# Substitutions in a minibinder against a DUF6875 domain-containing protein

The target was a DUF6875 domain-containing protein from Bacteroidota.

Target sequence: MTLAKNATAGISLFDIGDIMFNNIPTVYAPYGKQLEGFSGWVNNFLIKPNPGLGRTGAVCPYIQYSKEQKFFKVGIYTELNPSQEHIIGLMREMKELFNEMHPTNNKDKRFKAITVLFPNLQGEEIRHIIDEVQLKLKPEFVDLGLMIGQFHENCAQPGLRNVHFRPLQAPVPLLAIRFMVETDWLFLAGDPVLEKAYYKNFGSINFGKKKEALD

Starting minibinder sequence: MTEQDKKDIKRAIELIKQIFKAMKAGDKKRLRKLMFELYDIELRAPEGSLEEFRKAEKKHPELYFLLGTN

Here is the predicted structure of the unmutated complex.
């Protein structure tokens, strides 16, 4: 069974580590430069510390481990002029694949990720497809214990500790899927719908089990 | 296990106990502060500490809050 079963938009998923070895699906050969830029951003920004973070450690410290374990998959959306509706449907299909892909055990699954790159988006398409789709999908993803992230060169999302820091300014527009983790409360607080979804996923049953274990 | 790992494990256990209390009290301001500190510990763990935290979880099951449910 292949990891990328043929996603409806024809997206073949490959391991992010394969970019460095030029071992990517041949259908993506025209995007080699964008893939090199993306991989460079990951290696030179996301897995490195940054003074703008307001803390020590890497901008995104999970990525190095996810790459080493081959839990970080990449796909490319190659069509032109997509509608929001089409990309919402695509990301729901990617969510289905994400849940099915290995690893599925509770210990390791928190490290898996899918990123779908959109190298052909231009101008206002980027905000329209990346930012607005992410905003529309976030409540349903969080309700299911998932996170969906938006990234592009002009992404306005501020850092948690520094409102002038822009950790989501990737060189290629993309949408990312990962599992929600317990400290994601920091990203969800202040929105009653998202907070309710957080507690649904990490709620009283988990605290009850912990309380009994401590007793 | 490094000295940083020992400090982080000890602090994480205490933070998680305080997080549970803040959640029960509905104290979002305190909860935010505690979560930031726990997040800093979480971000150090993948860089070489994960197995040590998993070992400590056997003795301190509240660490599931940082490491995920079984």
């Amino acid at each position: 069974m292949t990891l990328a079963k043929n996603a409806t938009a024809g997206i073949s998923l490959f391991d992010i580590g394969d970019i460095m070895f030029n071992n990517i699906p041949t259908v993506y050969a025209p995007y080699g430069k964008q893939l090199e830029g993306f991989s460079g951003w990951v290696n030179n920004f996301l897995i490195k510390p940054n003074p703008g973070l307001g803390r020590t450690g890497a901008v995104c410290p999970y990525i190095q481990y996810s790459k080493e374990q081959k839990f970080f998959k990449v796909g490319i959306y190659t069509e032109l002029n997509p509608s929001q509706e089409h990309i919402i449907g695509l990301m729901r299909e990617m969510k289905e694949l994400f849940n099915e892909m290995h690893p599925t055990n509770n210990k390791d699954k928190r490290f898996k990720a899918i990123t779908v790159l959109f190298p052909n988006l231009q101008g206002e398409e980027i905000r329209h497809i990346i930012d607005e789709v992410q905003l529309k999908l976030k409540p349903e993803f969080v309700d299911l214990g998932l996170m969906i992230g938006q990234f592009h060169e002009n992404c306005a999302q501020p850092g948690l500790r520094n409102v002038h820091f822009r950790p989501l300014q990737a060189p290629v527009p993309l949408l990312a899927i990962r599992f929600m983790v317990e400290t994601d409360w920091l990203f969800l607080a202040g929105d009653p719908v998202l907070e309710k979804a957080y507690y649904k996923n990490f709620g009283s049953i988990n605290f009850g089990k912990k309380k009994e274990a401590l007793d | 296990m490094t000295e940083q790992d020992k400090k982080d494990i000890k602090r994480a256990i205490e933070l998680i106990k305080q997080i549970f209390k803040a959640m029960k009290a509905g104290d979002k301001k305190r909860l935010r502060k505690l979560m930031f500190e726990l997040y800093d510990i979480e971000l150090r763990a993948p860089e070489g500490s994960l197995e040590e935290f998993r070992k400590a979880e056997k003795k301190h099951p509240e660490l599931y809050f940082l490491l995920g449910t079984n």

All structures and outcomes here were predicted by computation, and none was measured experimentally.

## Mutant 1: F20Y and R32V

With F20Y and R32V, the binder's predicted hold on the target loosened. In the starting design, binder Phe20 in helix 1 lay against target Phe207 and Lys210, and binder Arg32 in helix 2 rested on target Trp185. The mutant could not be placed reliably on the target, so the effects of the added hydroxyl and the shorter, uncharged valine could not be traced. The starting design remained the running best.

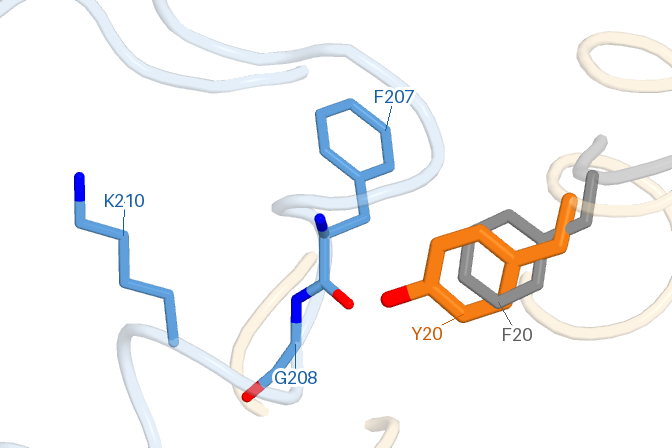
F20Y, with the old side chain in gray, the new one in orange, and target Phe207, Gly208 and Lys210 in blue. The close-ups each come from a single predicted structure, whose polar contacts are dashed; only those that persist from model to model count as bonds in the text.

## Mutant 2: R54D

Consider R54D: it made little difference to predicted binding. Binder Arg54, in helix 3, touched target Lys107, and aspartate did the same. A negative charge beside a lysine might look attractive, but no salt bridge appeared in the model. The substitution was not kept.

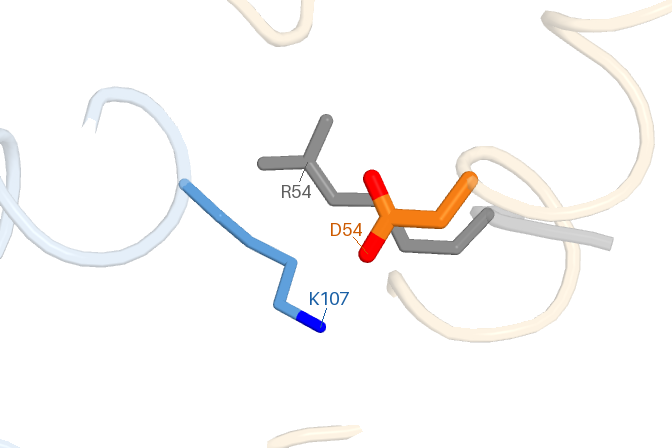
R54D beside target Lys107.

## Mutant 3: D40Q

D40Q was predicted to leave the binder holding the target less tightly. Binder Asp40, in helix 2, had formed a salt bridge with target Arg161. Glutamine still reached target Arg55 and Arg161 but offered them no charge. Binder Phe36 also lost its backbone hydrogen bond to Arg161, while binder Arg54 gained a hydrogen bond to the backbone of target Lys107. The missing charge pair was the likeliest cause, and Asp40 stayed.

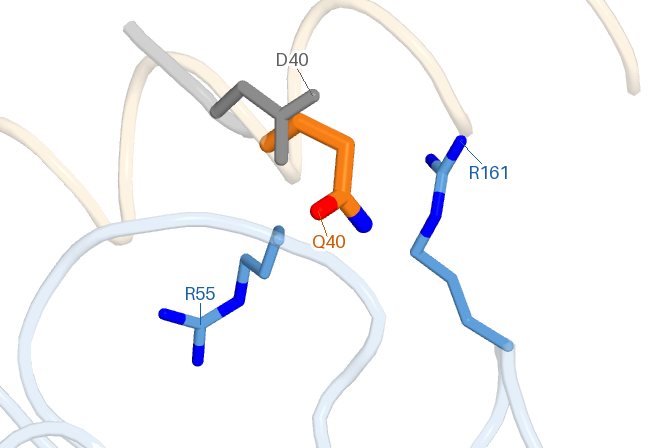
D40Q with target Arg55 and Arg161.

## Mutant 4: L31A

For the L31A mutant, computed binding deteriorated. Binder Leu31, in helix 2, sat against target Trp185. Alanine kept that contact, and binder Met23 now reached the same tryptophan. A methyl group covers much less of an indole ring than leucine can, so the loss probably came from burying less nonpolar surface. Leu31 was retained.

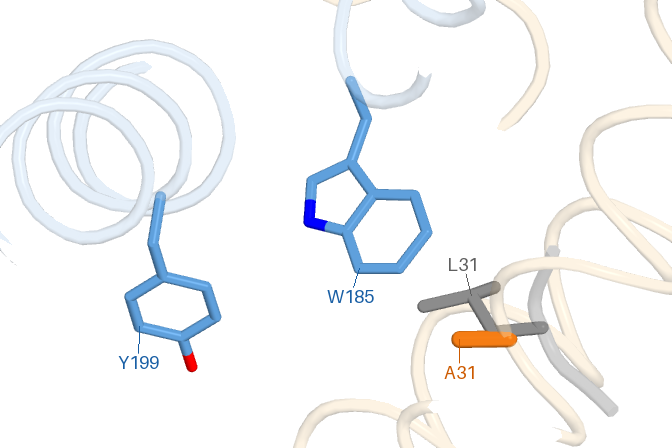
L31A with target Trp185 and Tyr199.

## Mutant 5: Y64R

Under Y64R, the modelled interaction with the target was favored. Binder Tyr64, in helix 4, had leaned on target Lys210, whereas arginine, a long and flexible donor, hydrogen-bonded to the backbone of target Asn206.

Other contacts shifted too. Binder Phe20 met target Ser204, binder Lys28 met target Trp185, and binder Pro61 replaced binder Phe65 against target Phe207. The gain could have come from the new bond or from this wider resettling. The Y64R mutant became the running best.

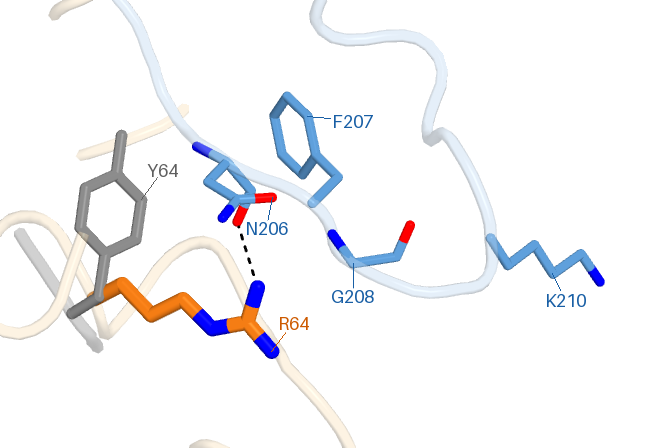
Y64R with target Asn206, Phe207, Gly208 and Lys210.

## Mutant 6: E42W and P46I

The prediction for E42W with P46I was affinity-enhancing. Binder Glu42, in helix 2, had hydrogen-bonded to target Tyr62 and Thr183 and paired with target Arg110, but it also sat near the like charge of target Glu182. Tryptophan kept a hydrogen bond to Tyr62 and lay against Tyr62, Arg110 and Phe111 of the target. One turn along, binder Pro46 had touched target Tyr62, and isoleucine reached target Pro61 and Phe111 as well.

Binder Glu47 also gained a hydrogen bond to the backbone of target Ala58, and binder Leu50 met target Tyr65. Covering this aromatic patch and relieving the repulsion plausibly outweighed the lost salt bridge, though neither substitution could be credited alone. Both joined Y64R in the running best.

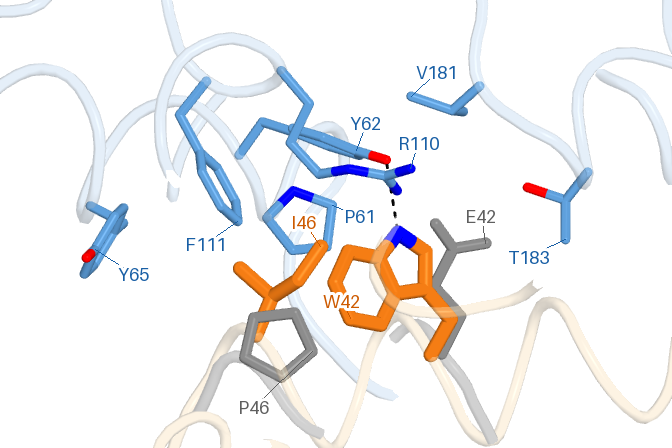
E42W and P46I among target residues including Pro61, Tyr62, Arg110, Phe111 and Thr183.

## Mutant 7: L50E and G68R

With L50E and G68R, the binder's predicted grip loosened sharply. Binder Leu50, in helix 3, had nestled against target Tyr65 and Phe111, but glutamate only grazed Phe111. Binder Gly68, in a loop, had made little contact, while arginine formed a salt bridge with target Glu182 and touched target Phe202.

Meanwhile, binder Trp42 lost its packing against target Tyr62 and Phe111, and binder Arg54 came near the like charge of target Arg110. Disruption at the aromatic patch probably outweighed the new salt bridge, although either substitution could have caused it. Neither was kept.

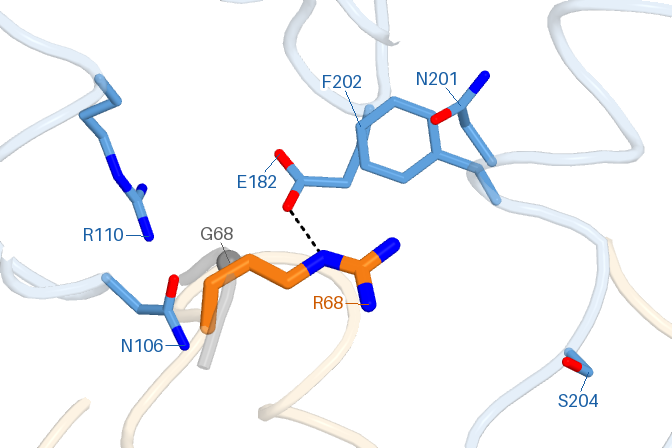
G68R with target residues including Asn106, Arg110, Glu182 and Phe202.

## Mutant 8: P61T

Take P61T: it left predicted binding about the same. Binder Pro61, in helix 4, had rested on target Phe207, while threonine only brushed target Asn206, Phe207 and Gly208. Binder Arg64 lost its hydrogen bond to Asn206 at no evident cost, which suggested that this bond alone did not explain the benefit of Y64R. The running best was unchanged.

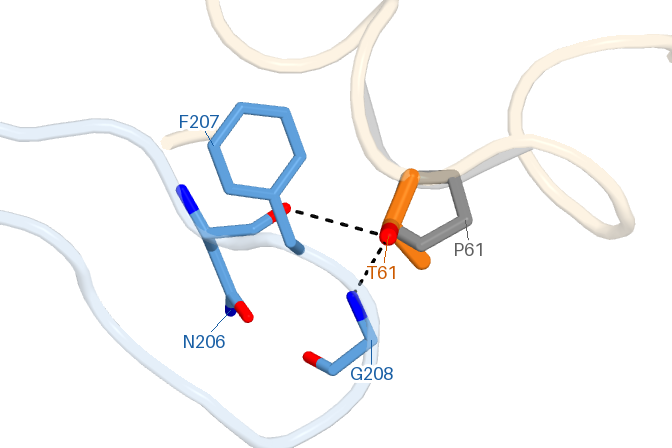
P61T near target Asn206, Phe207 and Gly208.

## Mutant 9: L50F

L50F was expected to leave the binder less tightly bound. Where binder Leu50 had fitted against target Tyr65 and Phe111, phenylalanine found no lasting contact. Binder Glu47 lost its bond to the backbone of target Ala58, and binder Tyr39 exchanged target Leu160 and Leu186 for Arg55. The site seemed to need leucine's shape as well as its nonpolar character, and Leu50 stayed.

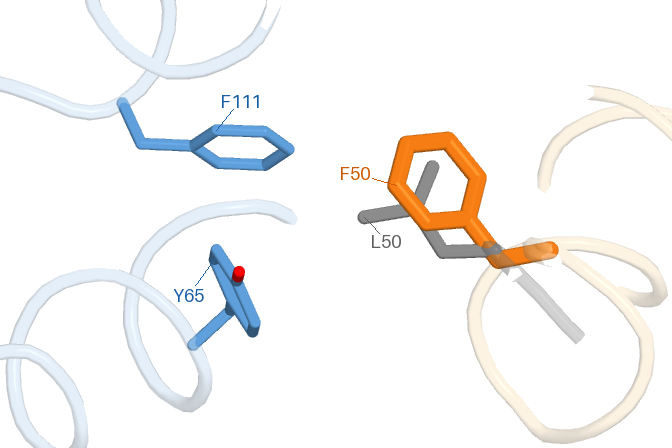
L50F with target Tyr65 and Phe111.

## Mutant 10: L66D

For the L66D mutant, modelled binding persisted essentially unchanged. Binder Leu66, in helix 4, had hydrogen-bonded through its backbone to target Arg110, while aspartate touched target Lys107 instead. Binder Trp42 lost its hydrogen bond to target Tyr62, and binder Tyr39 gained one to target Arg55. These exchanges may have cancelled out. The substitution was not carried forward.

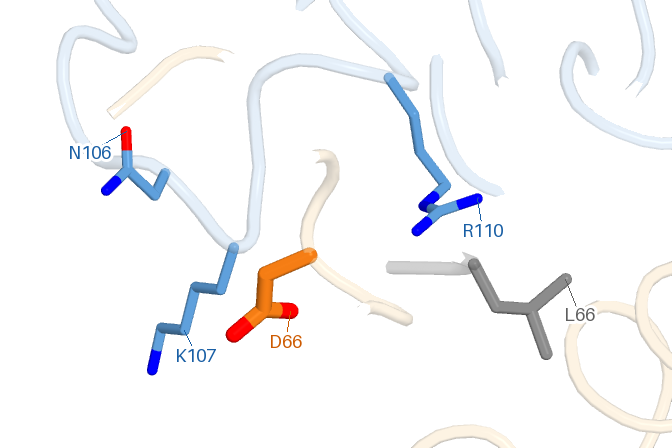
L66D, with the old binder laid onto the new pose, near target Asn106, Lys107 and Arg110.

## Mutant 11: E62M

Under E62M, the computed interaction was largely unaffected. Binder Glu62, in helix 4, had lain against target Phe207. Methionine contacted target Ile205 instead, and binder Phe20 picked up target Leu214. Trading one nonpolar partner for another apparently offered no net advantage, so the running best kept Glu62.

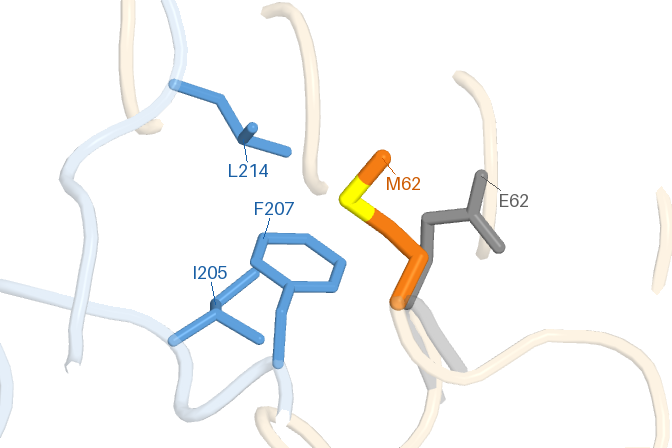
E62M with target Ile205, Phe207 and Leu214.

## Mutant 12: L43V

L43V came out as affinity-enhancing in the prediction. At binder position 43, in helix 2, leucine and valine both contacted target Arg55 and Pro61. Binder Glu47 newly reached target Gly57, while binder Tyr39 left target Leu160 and binder Trp42 left target Phe111.

The shorter side chain may have let the helix settle closer to this target loop, although the contacts did not fully explain the gain. L43V joined E42W, P46I and Y64R in the running best.

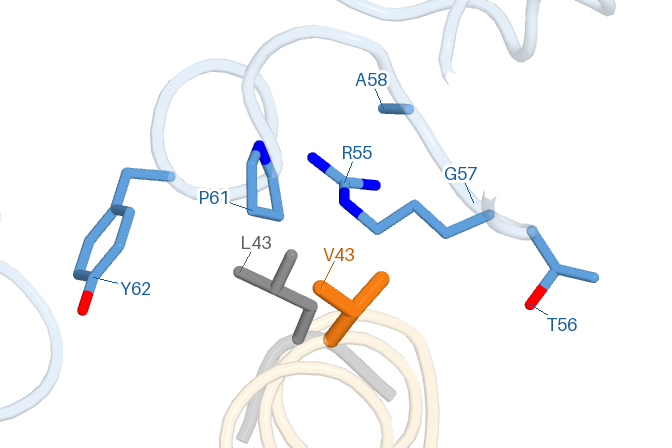
L43V with target Arg55, Thr56, Gly57, Ala58, Pro61 and Tyr62.

## Mutant 13: D40Q and R54L

With D40Q and R54L, the binder's modelled hold weakened. Binder Gln40 gave up the salt bridge to target Arg161 and scarcely reached target Arg55 and Thr56. In the running best, binder Arg54 hydrogen-bonded to the backbone of target Lys107 and paired with target Asp108, whereas leucine kept only the packing against Lys107.

D40Q had already been unfavorable alone, so the share due to R54L remained uncertain. Both were set aside.

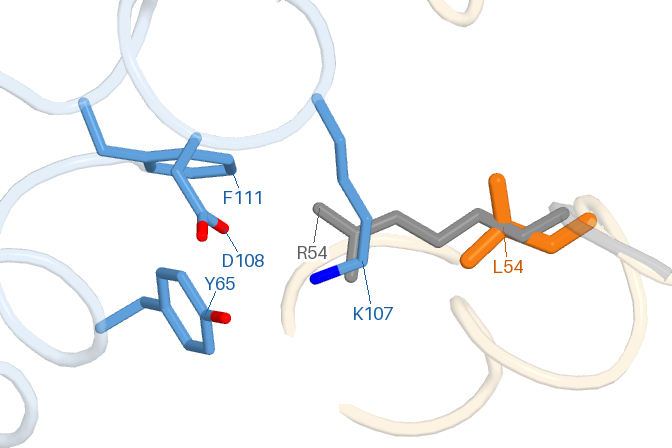
R54L with target Tyr65, Lys107, Asp108 and Phe111.

## Mutant 14: V43W

Consider V43W: it hurt predicted binding. Tryptophan touched target Arg55 and Pro61, just as binder Val43 had, but binder Glu47 lost its contact with target Gly57. New contacts from binder Met35 to target Thr183 and from binder Trp42 to target Arg110 did not compensate. Valine had now outranked both leucine and tryptophan, suggesting limited room beside this loop, and it was retained.

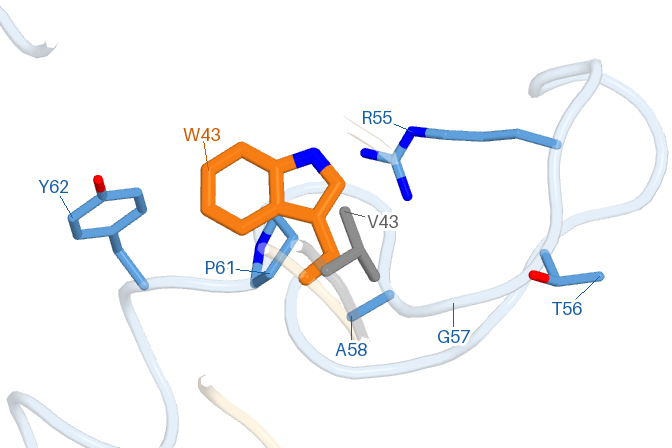
V43W with target Arg55, Thr56, Gly57, Ala58, Pro61 and Tyr62.

## Mutant 15: L67W

L67W was predicted to leave the binder attached less firmly. Binder Leu67, in helix 4, had made a backbone hydrogen bond to target Arg110, while tryptophan lay against target Lys107. Binder Thr69 lost touch with that lysine, and packing was also lost between binder Tyr39 and target Leu186 and between binder Trp42 and target Tyr62. Despite some new contacts elsewhere, the bulky ring probably disturbed how the binder sat. Leu67 stayed.

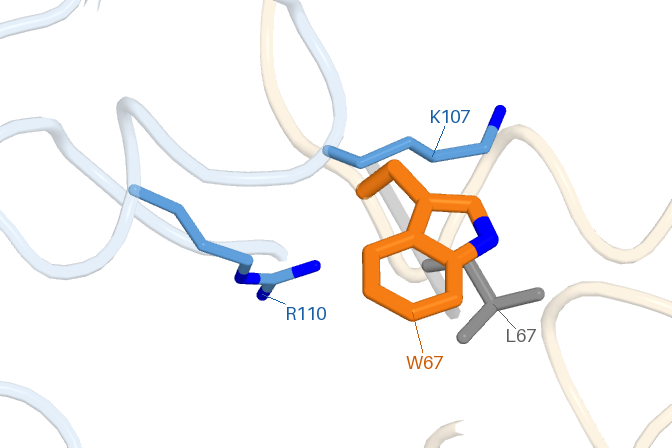
L67W beside target Lys107 and Arg110.

## Mutant 16: I46L and P61M

For the mutant with I46L and P61M, predicted binding stayed about level. Like binder Ile46, leucine covered target Pro61 and Tyr62, and it also reached target Phe111. Binder Pro61 had only skimmed target Ile205, and methionine made no consistent contact. A conservative swap paired with a peripheral one plausibly changed little, although opposing effects could not be excluded. Neither was adopted.

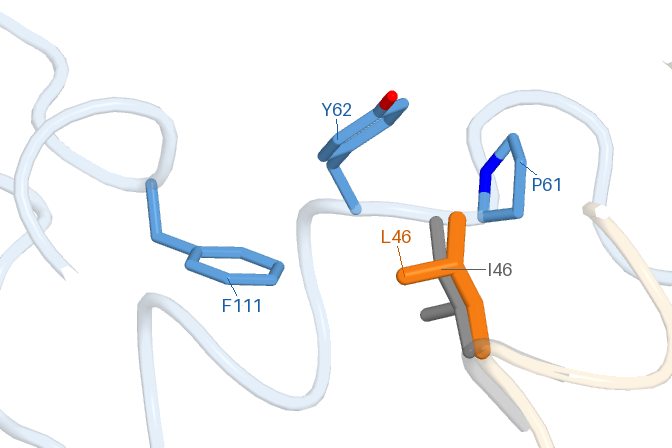
I46L with target Pro61, Tyr62 and Phe111.

## Mutant 17: D40T and R64V

Under D40T and R64V, the computed interaction was disfavored. Threonine at binder position 40 lost the salt bridge to target Arg161. Valine at binder position 64, with no side-chain donor, lost the hydrogen bond to the backbone of target Asn206. Both made only glancing contacts, and binder Asn70 lost its bond to the backbone of target Ser204. The outcome agreed with earlier mutants at both positions but could not be divided between them. The running best stood.

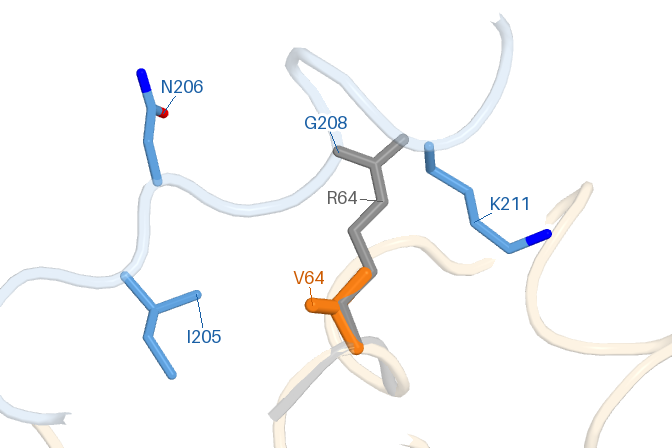
R64V with target Ile205, Asn206, Gly208 and Lys211.

## The best design

Mutant 12, carrying E42W, L43V, P46I and Y64R, was the best overall. It ranked far above the starting design in predicted binding, and its interface was modelled with confidence.

Final sequence: MTEQDKKDIKRAIELIKQIFKAMKAGDKKRLRKLMFELYDIWVRAIEGSLEEFRKAEKKHPELRFLLGTN

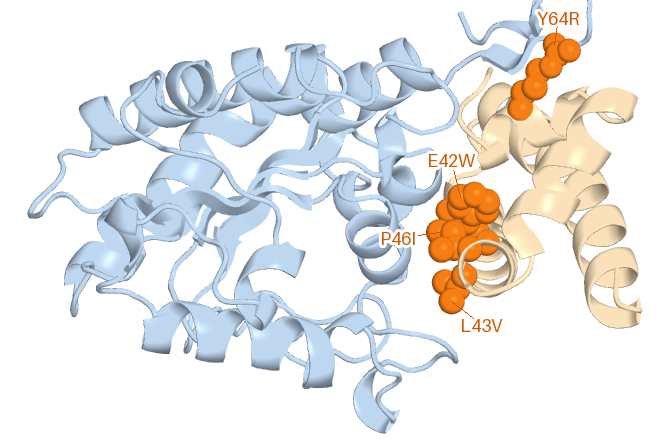
The whole final complex, with the target in pale blue, the binder in pale orange and the side chains that differ from the start as orange spheres.

## What this target wants from a binder

Binder helix 2 carried much of the modelled interface. The predictions favored leucine over alanine at position 31, against target Trp185, with binder Met35, Phe36 and Tyr39 gathered around target Leu186. They also favored a negative charge at position 40, facing target Arg161: every mutant that removed this aspartate ranked lower.

Around target Pro61, Tyr62, Tyr65 and Phe111, the predictions favored nonpolar side chains of suitable size. On the binder, that meant Trp42 together with a branched aliphatic residue at 46, a compact valine at 43 and leucine at 50. In helix 4, arginine was preferred at 64, near the backbone of target Asn206, while binder positions 61, 62 and 66 tolerated the substitutions tried.

The predictions argued against large aromatic rings at binder positions 43, 50 and 67, and against the pairs F20Y with R32V and L50E with G68R. The latter pair ranked far lower despite a new salt bridge, so an added contact should be weighed against the packing lost elsewhere.